Mutational analysis of a minibinder against a NIF family phosphatase

The target was a NIF family HAD-type phosphatase from Gammaproteobacteria, possibly a single domain of it: MNSNKLKSSYEFSIAPNSVLALDLEGTLISNAMSQIPRPNLHPFLTNCKQAFQRIVIFTAINEERFRKIAILLSDEGAAPEWFKDLEYINWSGEHKDLNFIPNSNMSRTILVDDRVEYIQPSQIDYWLYIPEFAPPYPGADNELNLLWEKLLKRHSDLMK

The starting design was a 94-residue minibinder: SEEEIEEMLEGLKRLIDELKRAIRFGADEEGLRELIRAFVKGMIKKYPSFVELVDEVADRAEERFGKDDPQAKKLIELFRKVAKEVIEEYLKEQ

Predicted starting complex, target first:
């Protein structure tokens, strides 16, 4: 009997009190200058919305610039319409300290980022690495699908 | 190999498209040069032979993508200039 593979239409229960914090440049898009959507961005975000209670944007790009980029991605169909309305995290300093995320439980938070330099060293267990979306931008980049598989495992743990 | 050259051409096609997109979003020439530098460094890392093949790849790209597209032709010309600079710096560091 073949094992069933998970489908993107498979409905997930929301993980209570969970937070998915997403980097922008090198993770979801190329960079702020060219704004190339990473392959599979739209279904990735759609899956995340069905599985995590809060999705927040945790980026070095200021909020105004993020909102403009998000609108353009939605206008071209690369991101869902609600992407432009995601919670933006105000932060400062050298690290994406998860304490900047208001009203959250760090043990139920996942930070996705391509750069270890941003990770607060004491919080490395909450980091989920993704290889940078970098030139020469392979047409077969599949890292968002691979990341989703890792997020499914974390989601399962959060549901226990 | 010819297979590697085709992969490099596909990469350069994506660079041309990225540069056009950056222009639409207001990038100036220095911004375009930064994107090209990142591309060339990435290509050298992925394909060590790129250093020796860059002119041939550019020639083929001009014929395939620049023939009926004056903007692409200009962007390939900028690519040649910046790639030469990056490769010269790379070779000095060897």
């Amino acid at each position: 009997m073949n094992s069933n593979k998970l489908k993107s239409s498979y409905e997930f229960s929301i993980a209570p009190n969970s937070v998915l914090a997403l980097d922008l440049e090198g993770t979801l898009i190329s960079n702020a200058m060219s704004q190339i959507p990473r392959p599979n961005l739209h279904p990735f975000l759609t899956n995340c919305k069905q599985a995590f209670q809060r999705i927040v944007i945790f980026t070095a790009i200021n909020e105004e610039r993020f909102r403009k980029i998000a609108i353009l991605l939605s206008d071209e169909g690369a991101a869902p319409e609600w992407f432009k309305d995601l919670e933006y995290i105000n932060w400062s300093g050298e690290h994406k300290d998860l304490n900047f995320i208001p009203n959250s439980n760090m043990s139920r938070t996942i930070l996705v980022d391509d750069r270890v330099e941003y990770i607060q060293p004491s919080q490395i267990d909450y980091w989920l690495y993704i290889p940078e979306f970098a030139p020469p931008y392979p047409g077969a980049d599949n890292e968002l699908n691979l990341l989703w598989e890792k997020l499914l495992k974390r989601h399962s743990d959060l549901m226990k | 190999s010819e297979e590697e050259i085709e992969e490099m051409l596909e990469g350069l096609k994506r660079l041309i498209d990225e540069l056009k997109r950056a222009i639409r979003f207001g990038a100036d020439e220095e911004g375009l040069r930064e994107l090209i530098r990142a591309f060339v460094k990435g290509m050298i890392k992925k394909y060590p032979s790129f250093v020796e093949l860059v002119d041939e790849v550019a020639d083929r790209a001009e014929e395939r993508f620049g023939k009926d597209d004056p903007q692409a032709k200009k962007l390939i010309e900028l690519f040649r200039k910046v790639a030469k600079e990056v490769i010269e710096e790379y070779l000095k560091e060897q």

The site comprised a target loop running from Asn31 to Pro37, a proline-rich loop from Pro135 to Gly139, and the helical residues Leu72, Leu73 and Glu76. The binder's first helix lay across both loops, while its second met target Met33 and Pro136. All structures and outcomes described here were computed, and none was measured. Each variant was made from the running best and compared with it.

1. The first variant carried Glu18→Asp/Phe39→Arg. Binder Glu18 had hydrogen-bonded to target Asn31 and Ser34 and rested against Ile36 and Tyr137, while binder Phe39 lay on target Pro136. The calculation strongly disfavored the pair, and no reliable binding mode emerged. The shorter acid may have fallen short of its partners, or arginine may have suited the nonpolar proline ring poorly; the effects could not be separated.

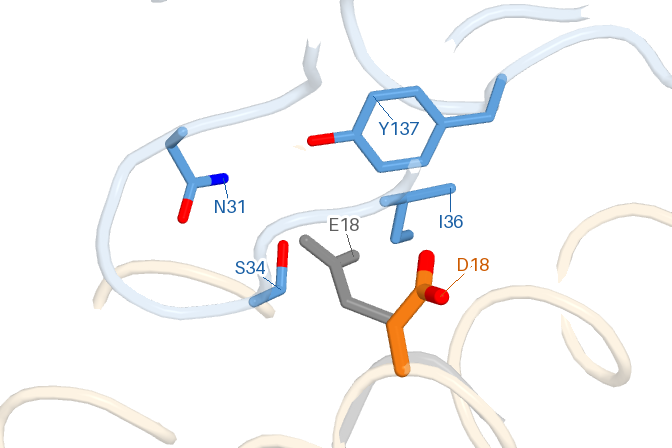
Glu18→Asp superposed on the earlier pose, with the old side chain gray, the new one orange, and target Asn31, Ser34, Ile36 and Tyr137 blue. Each close-up shows one of several predicted models, with close polar atoms joined by dashes; some don't hold up in repeat predictions, and the text doesn't count them.

2. Gln71→Glu altered a residue in the binder's fourth helix that had no lasting contact with the target. This variant was favored by the calculation and became the running best. The glutamate also stayed clear of the target, and binder Arg14 ceased to lie against target Pro138. The contacts did not explain the gain.

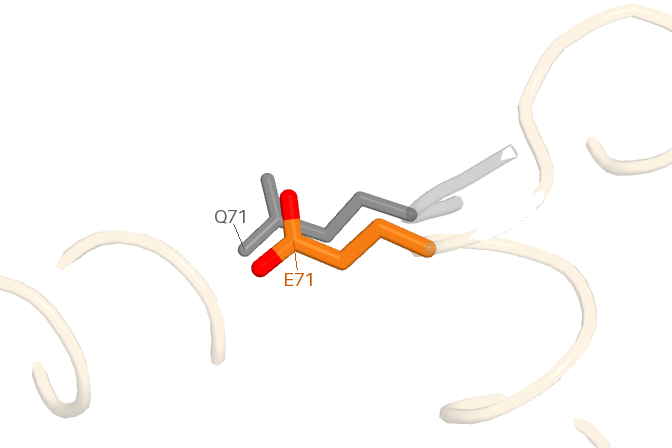
Gln71→Glu, with no target residue near enough to be drawn.

3. Arg14→Met replaced a first-helix residue that had lain on target Tyr137 and hydrogen-bonded to the backbone of Pro136 and Tyr137. The calculation disfavored it. Methionine kept the nonpolar contact with the tyrosine but could not donate hydrogen bonds, although this variant alone did not establish their loss as the cause.

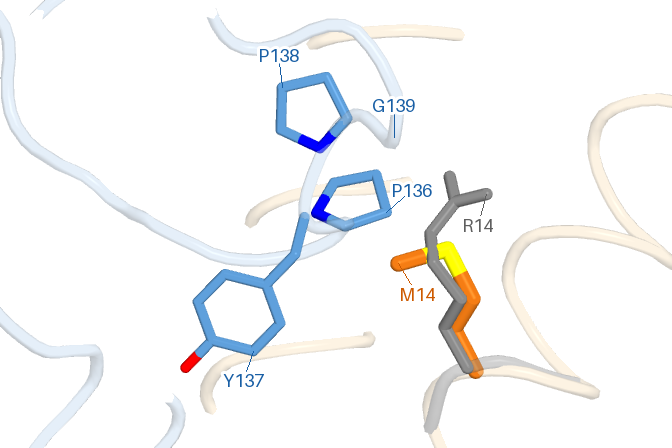
Arg14→Met beside target Pro136, Tyr137, Pro138 and Gly139.

4. Arg21→Lys/Phe25→Asn changed neighboring turns of the first helix. Binder Arg21 had hydrogen-bonded to the backbone of target Ser34 and Gln35 and formed a salt bridge with Glu76; binder Phe25 had covered target Ser34, Gln35 and Leu72. Together the mutations were heavily disfavored. Lysine retained the salt bridge and the bond to Gln35 but not that to Ser34, while asparagine traded the ring's packing for a hydrogen bond to the target's Met33 backbone. Either loss could have been responsible.

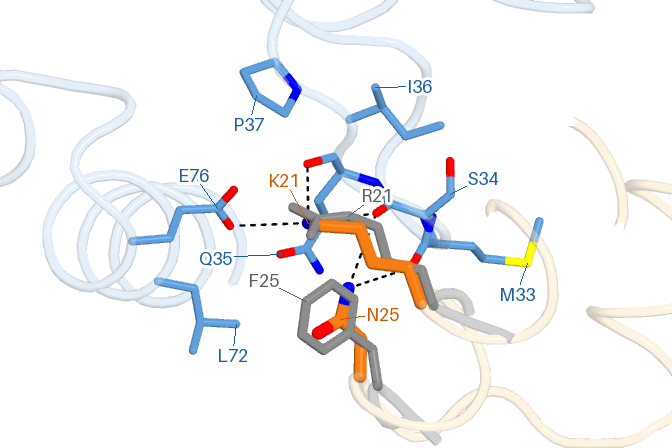
Arg21→Lys/Phe25→Asn with target Met33, Ser34, Gln35, Leu72 and Glu76.

5. Ala22→Ile enlarged a first-helix residue that had only grazed target Met33 and Ser34. The result was strongly disfavored by the calculation, which could not place the binder with confidence. The helix probably passed too close to this loop to accommodate a bulky, β-branched side chain.

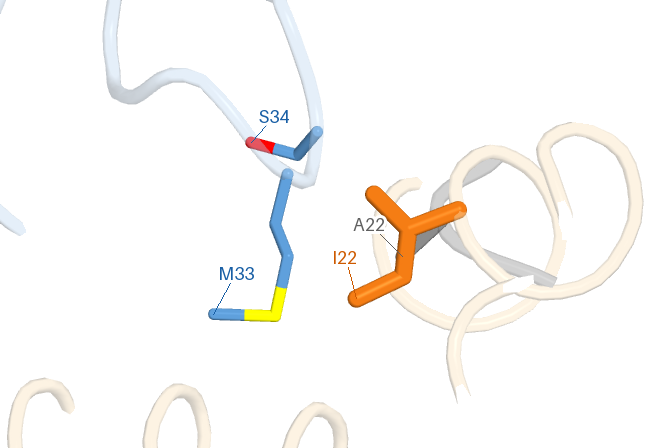
Ala22→Ile superposed on the earlier pose near target Met33 and Ser34.

6. Arg21→Lys was next made alone, at the residue linking the target's Ser34 and Gln35 backbone to its Glu76. It was disfavored by a wide margin. Lysine again held Glu76 and Gln35 without hydrogen-bonding to Ser34; binder Phe25 also lost touch with that serine, and binder Glu18 lost a hydrogen bond to target Tyr137. Positive charge was apparently insufficient, presumably because an amine cannot span as many acceptors as a broad guanidinium group. This mutation could by itself have accounted for the outcome of variant 4.

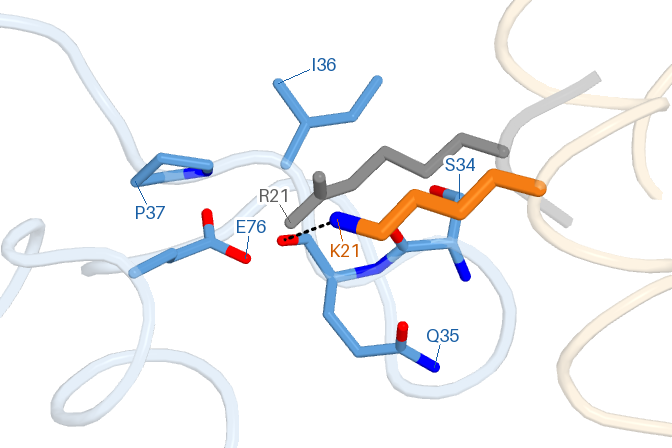
Arg21→Lys with target Ser34, Gln35 and Glu76.

7. Arg21→Met put a long, uncharged side chain in place of the arginine and its bonds to target Ser34, Gln35 and Glu76. The calculation weighed heavily against it and yielded no dependable complex. Methionine offered neither donors nor charge, suggesting that length and packing could not substitute for the polar network.

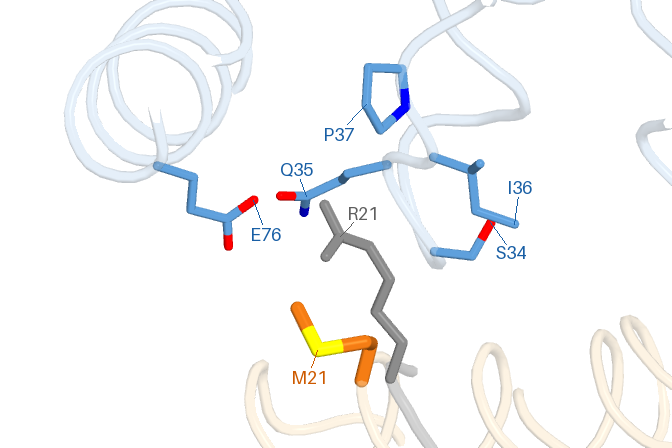
Arg21→Met with target Ser34, Gln35 and Glu76.

8. Leu12→Met/Phe25→Val combined two first-helix mutations. Binder Leu12 had made no persistent target contact, whereas Phe25 had rested on target Ser34, Gln35 and Leu72. The calculation favored this variant, and both mutations were carried forward. Met12 remained outside the interface and Val25 touched only target Gln35, but binder Ala22 now settled against target Ser34, and binder Glu34 against target Met33. A smaller residue at position 25 may have let the helices seat more closely, though neither mutation was tested alone.

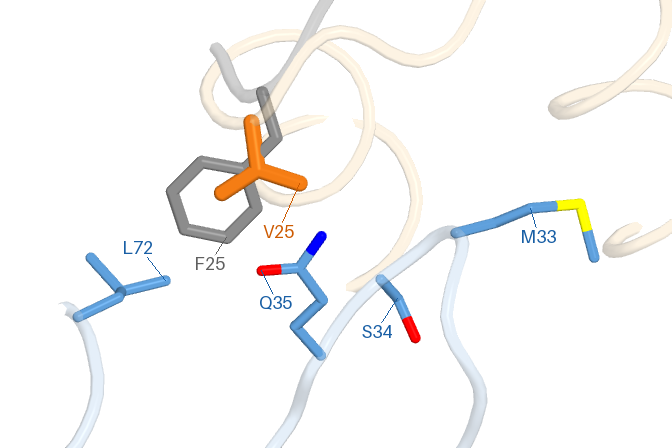
Phe25→Val with target Met33, Ser34, Gln35 and Leu72.

9. Ala38→Asn introduced an amide where the second helix had brushed target Pro135. The variant was neither favored nor disfavored, and was not retained. Asparagine made equally faint contact, so the position probably lay at the rim of the site. Elsewhere, binder Arg14 gained contact with target Pro136 and Pro138, while the binder's Met43 left Pro136 and its Glu18 lost the hydrogen bond to Tyr137.

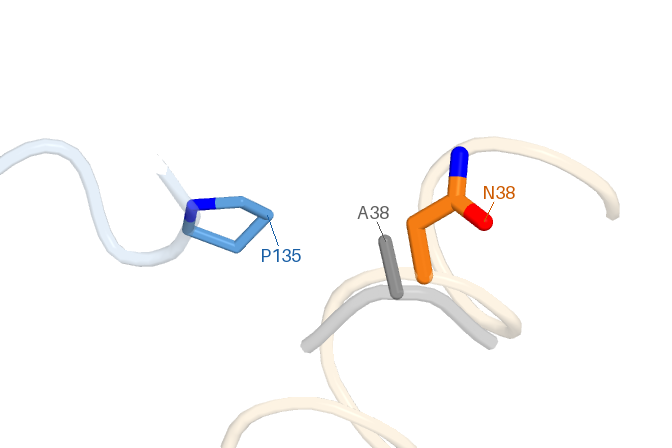
Ala38→Asn beside target Pro135.

10. Gly31→Arg added a long, charged side chain to the second helix, at a point that had scarcely met target Met33. It was sharply disfavored by the calculation, and the binder's placement became uncertain. The glycine probably left room for the nonpolar methionine, which arginine would have crowded.

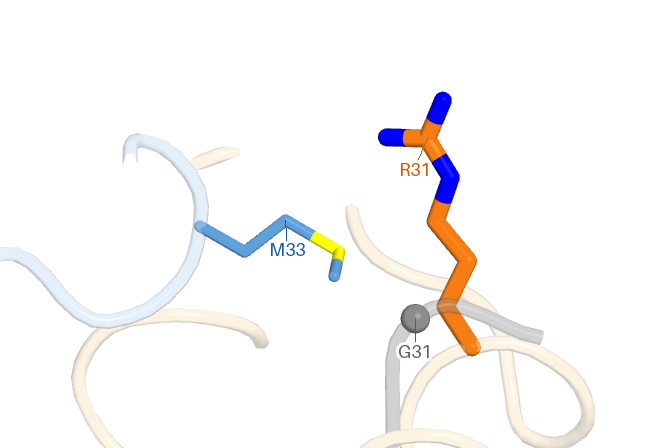
Gly31→Arg beside target Met33.

11. Glu34→Asp shortened the second-helix acid that had leaned on target Met33. The calculation was essentially indifferent, and the running best stood. Aspartate no longer reached the target consistently, which implied that this contact contributed little.

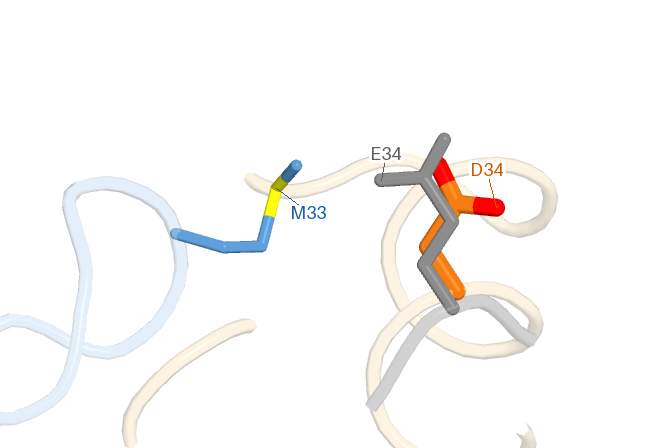
Glu34→Asp beside target Met33.

12. Arg21→Asn substituted a short amide for the arginine, which in the current running best lay along target Ser34, Gln35 and Ile36 while keeping its backbone hydrogen bonds and its salt bridge to Glu76. The calculation strongly disfavored the change. Asparagine preserved only the bond to the Ser34 backbone, and new packing of binder Ala27 on target Met33 and binder Leu35 on target Ser34 did not compensate. It probably lacked the reach and charge to tie the loop to Glu76.

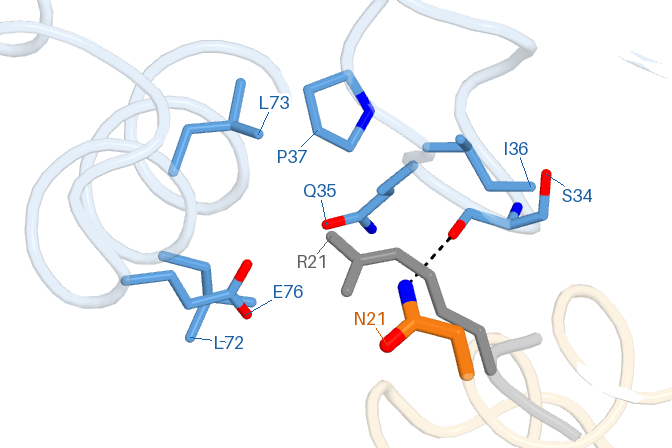
Arg21→Asn with target Ser34, Gln35, Ile36 and Glu76.

13. Arg21→Gln placed a longer amide at the same link between target Ser34, Gln35 and Glu76. This mutation proved heavily disfavored. Glutamine merely skimmed Ser34, and binder Arg14 and Glu18 both lost their hydrogen bonds to target Tyr137. Arginine therefore seemed to help position the whole first helix.

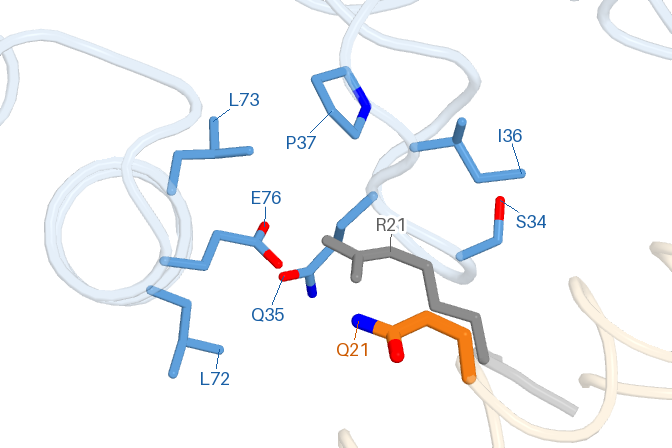
Arg21→Gln with target Ser34, Gln35, Ile36 and Glu76.

14. Glu34→Tyr exchanged the binder acid resting on target Met33 for an aromatic ring. The calculation showed no real preference, and glutamate was kept. Tyrosine made only marginal contact with the methionine. Together with the aspartate result, this suggested a peripheral position tolerant of different sizes and charges.

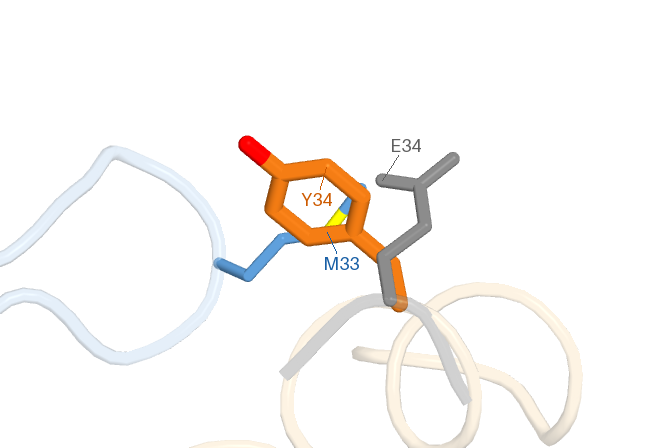
Glu34→Tyr beside target Met33.

15. Arg21→Gln/Ala22→Met replaced both the arginine bonded to target Ser34, Gln35 and Glu76 and the alanine seated on Ser34. The combination was strongly disfavored and gave no trustworthy arrangement of the two chains. Glutamine alone had already been very costly, so the methionine's role remained unknown, although crowding would have been consistent with variant 5.

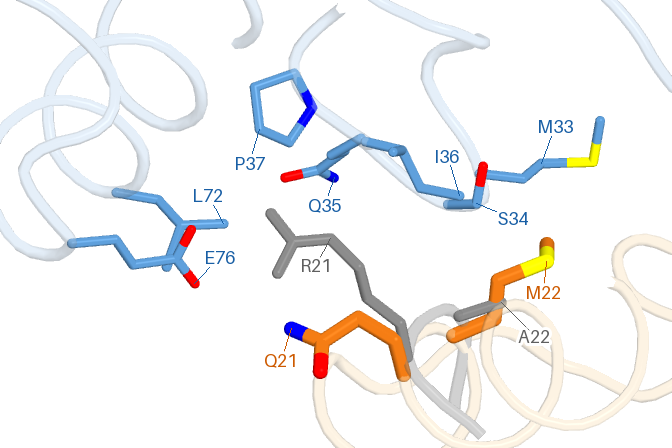
Arg21→Gln/Ala22→Met superposed on the earlier pose near target Met33, Ser34, Gln35 and Glu76.

16. Arg21→Tyr set a phenol where arginine had engaged the target's Ser34 and Gln35 backbone and Glu76. The calculation came out firmly against it, with no well-defined docking of the binder. A rigid, neutral ring with a lone hydroxyl presumably could not reproduce arginine's combination of reach, charge and hydrogen bonding.

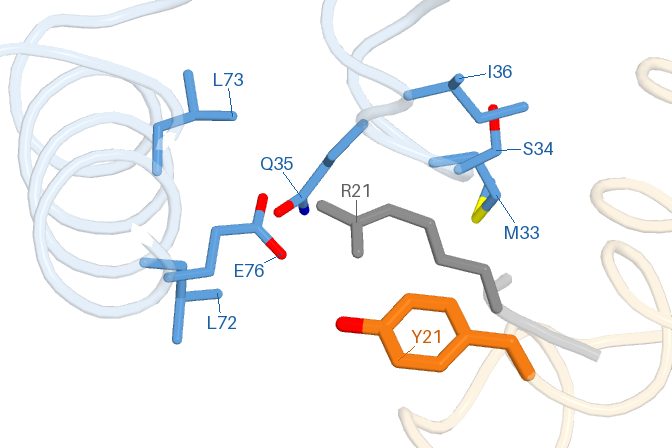
Arg21→Tyr with target Ser34, Gln35, Ile36 and Glu76.

17. Arg14→Asn shortened the binder residue that had lain against target Tyr137 and hydrogen-bonded to its backbone. The variant was about as well favored as the running best and was not adopted. Asparagine hardly reached the tyrosine, so the arginine's hydrogen bonding appeared dispensable. The contacts did not explain why methionine had fared worse, though a polar residue may simply have suited this position better.

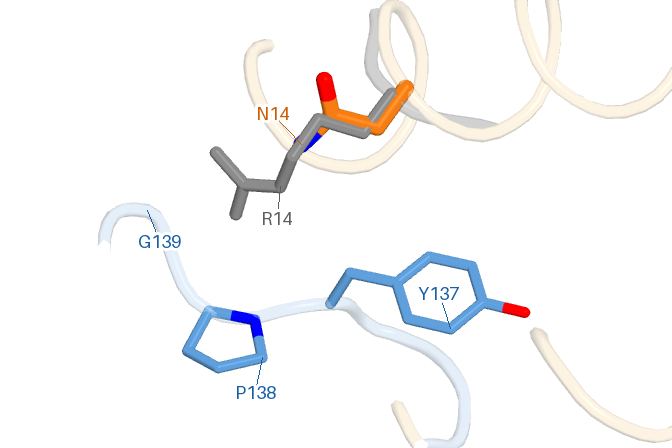
Arg14→Asn with target Tyr137, Pro138 and Gly139.

18. Gly42→Ala added a methyl group where the second helix had only lightly touched target Pro135 and Pro136. It was favored by the calculation and was kept. Alanine sat against Pro135, probably filling a small gap, and its greater helix propensity may also have helped. The surrounding contacts shifted as in variant 9, where the outcome had been neutral, so they were unlikely to explain the gain.

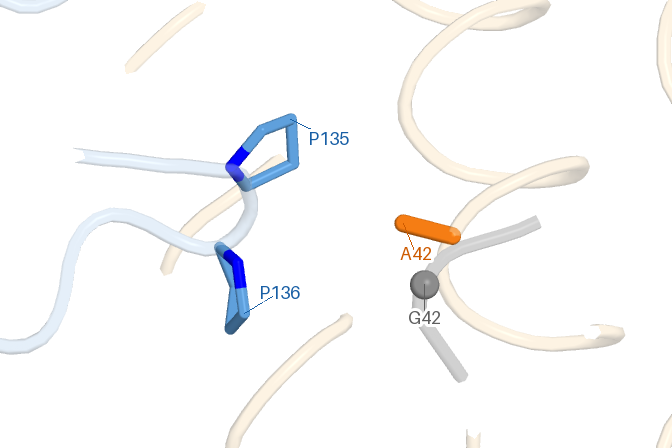
Gly42→Ala beside target Pro135 and Pro136.

The best design overall carried Leu12→Met/Phe25→Val/Gly42→Ala/Gln71→Glu. It was strongly favored over the starting design, and its interface was predicted with confidence.

Its sequence was: SEEEIEEMLEGMKRLIDELKRAIRVGADEEGLRELIRAFVKAMIKKYPSFVELVDEVADRAEERFGKDDPEAKKLIELFRKVAKEVIEEYLKEQ

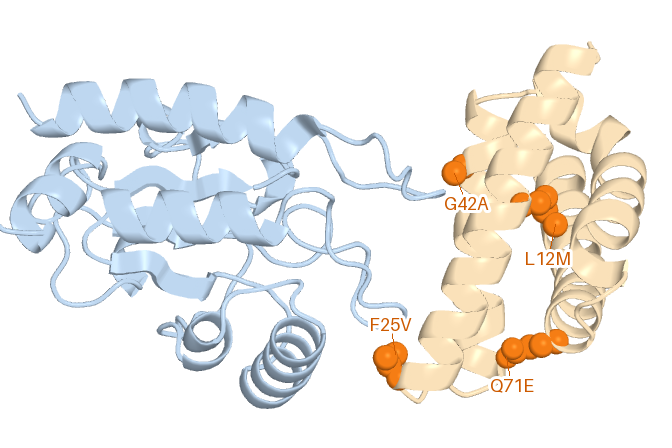
The final complex, with the target pale blue, the binder pale orange, and side chains that differ from the start as orange spheres.

Above all, the predictions favored arginine at binder position 21, joining the target's Ser34 and Gln35 backbone to Glu76; every replacement, even lysine, was strongly disfavored. Binder Glu18 supplied hydrogen bonds to target Asn31 and Ser34, while binder Leu35 and Phe39 provided nonpolar cover for target Met33 and Pro136, respectively. These were best preserved, although Glu18 and Phe39 were changed only together and Leu35 not at all.

Where the helices approached the target loops, the predictions favored small side chains on the binder: Ala22 against Ser34, Gly31 near Met33 and Ala42 against Pro135. Valine sufficed at position 25, in the company of Met12, and Glu71 helped without any direct contact. Positions 34 and 38 tolerated the substitutions tried, and position 14 accepted arginine or asparagine more readily than methionine. The main things to avoid, according to the calculation, were the loss of Arg21 and added bulk at positions 22 and 31.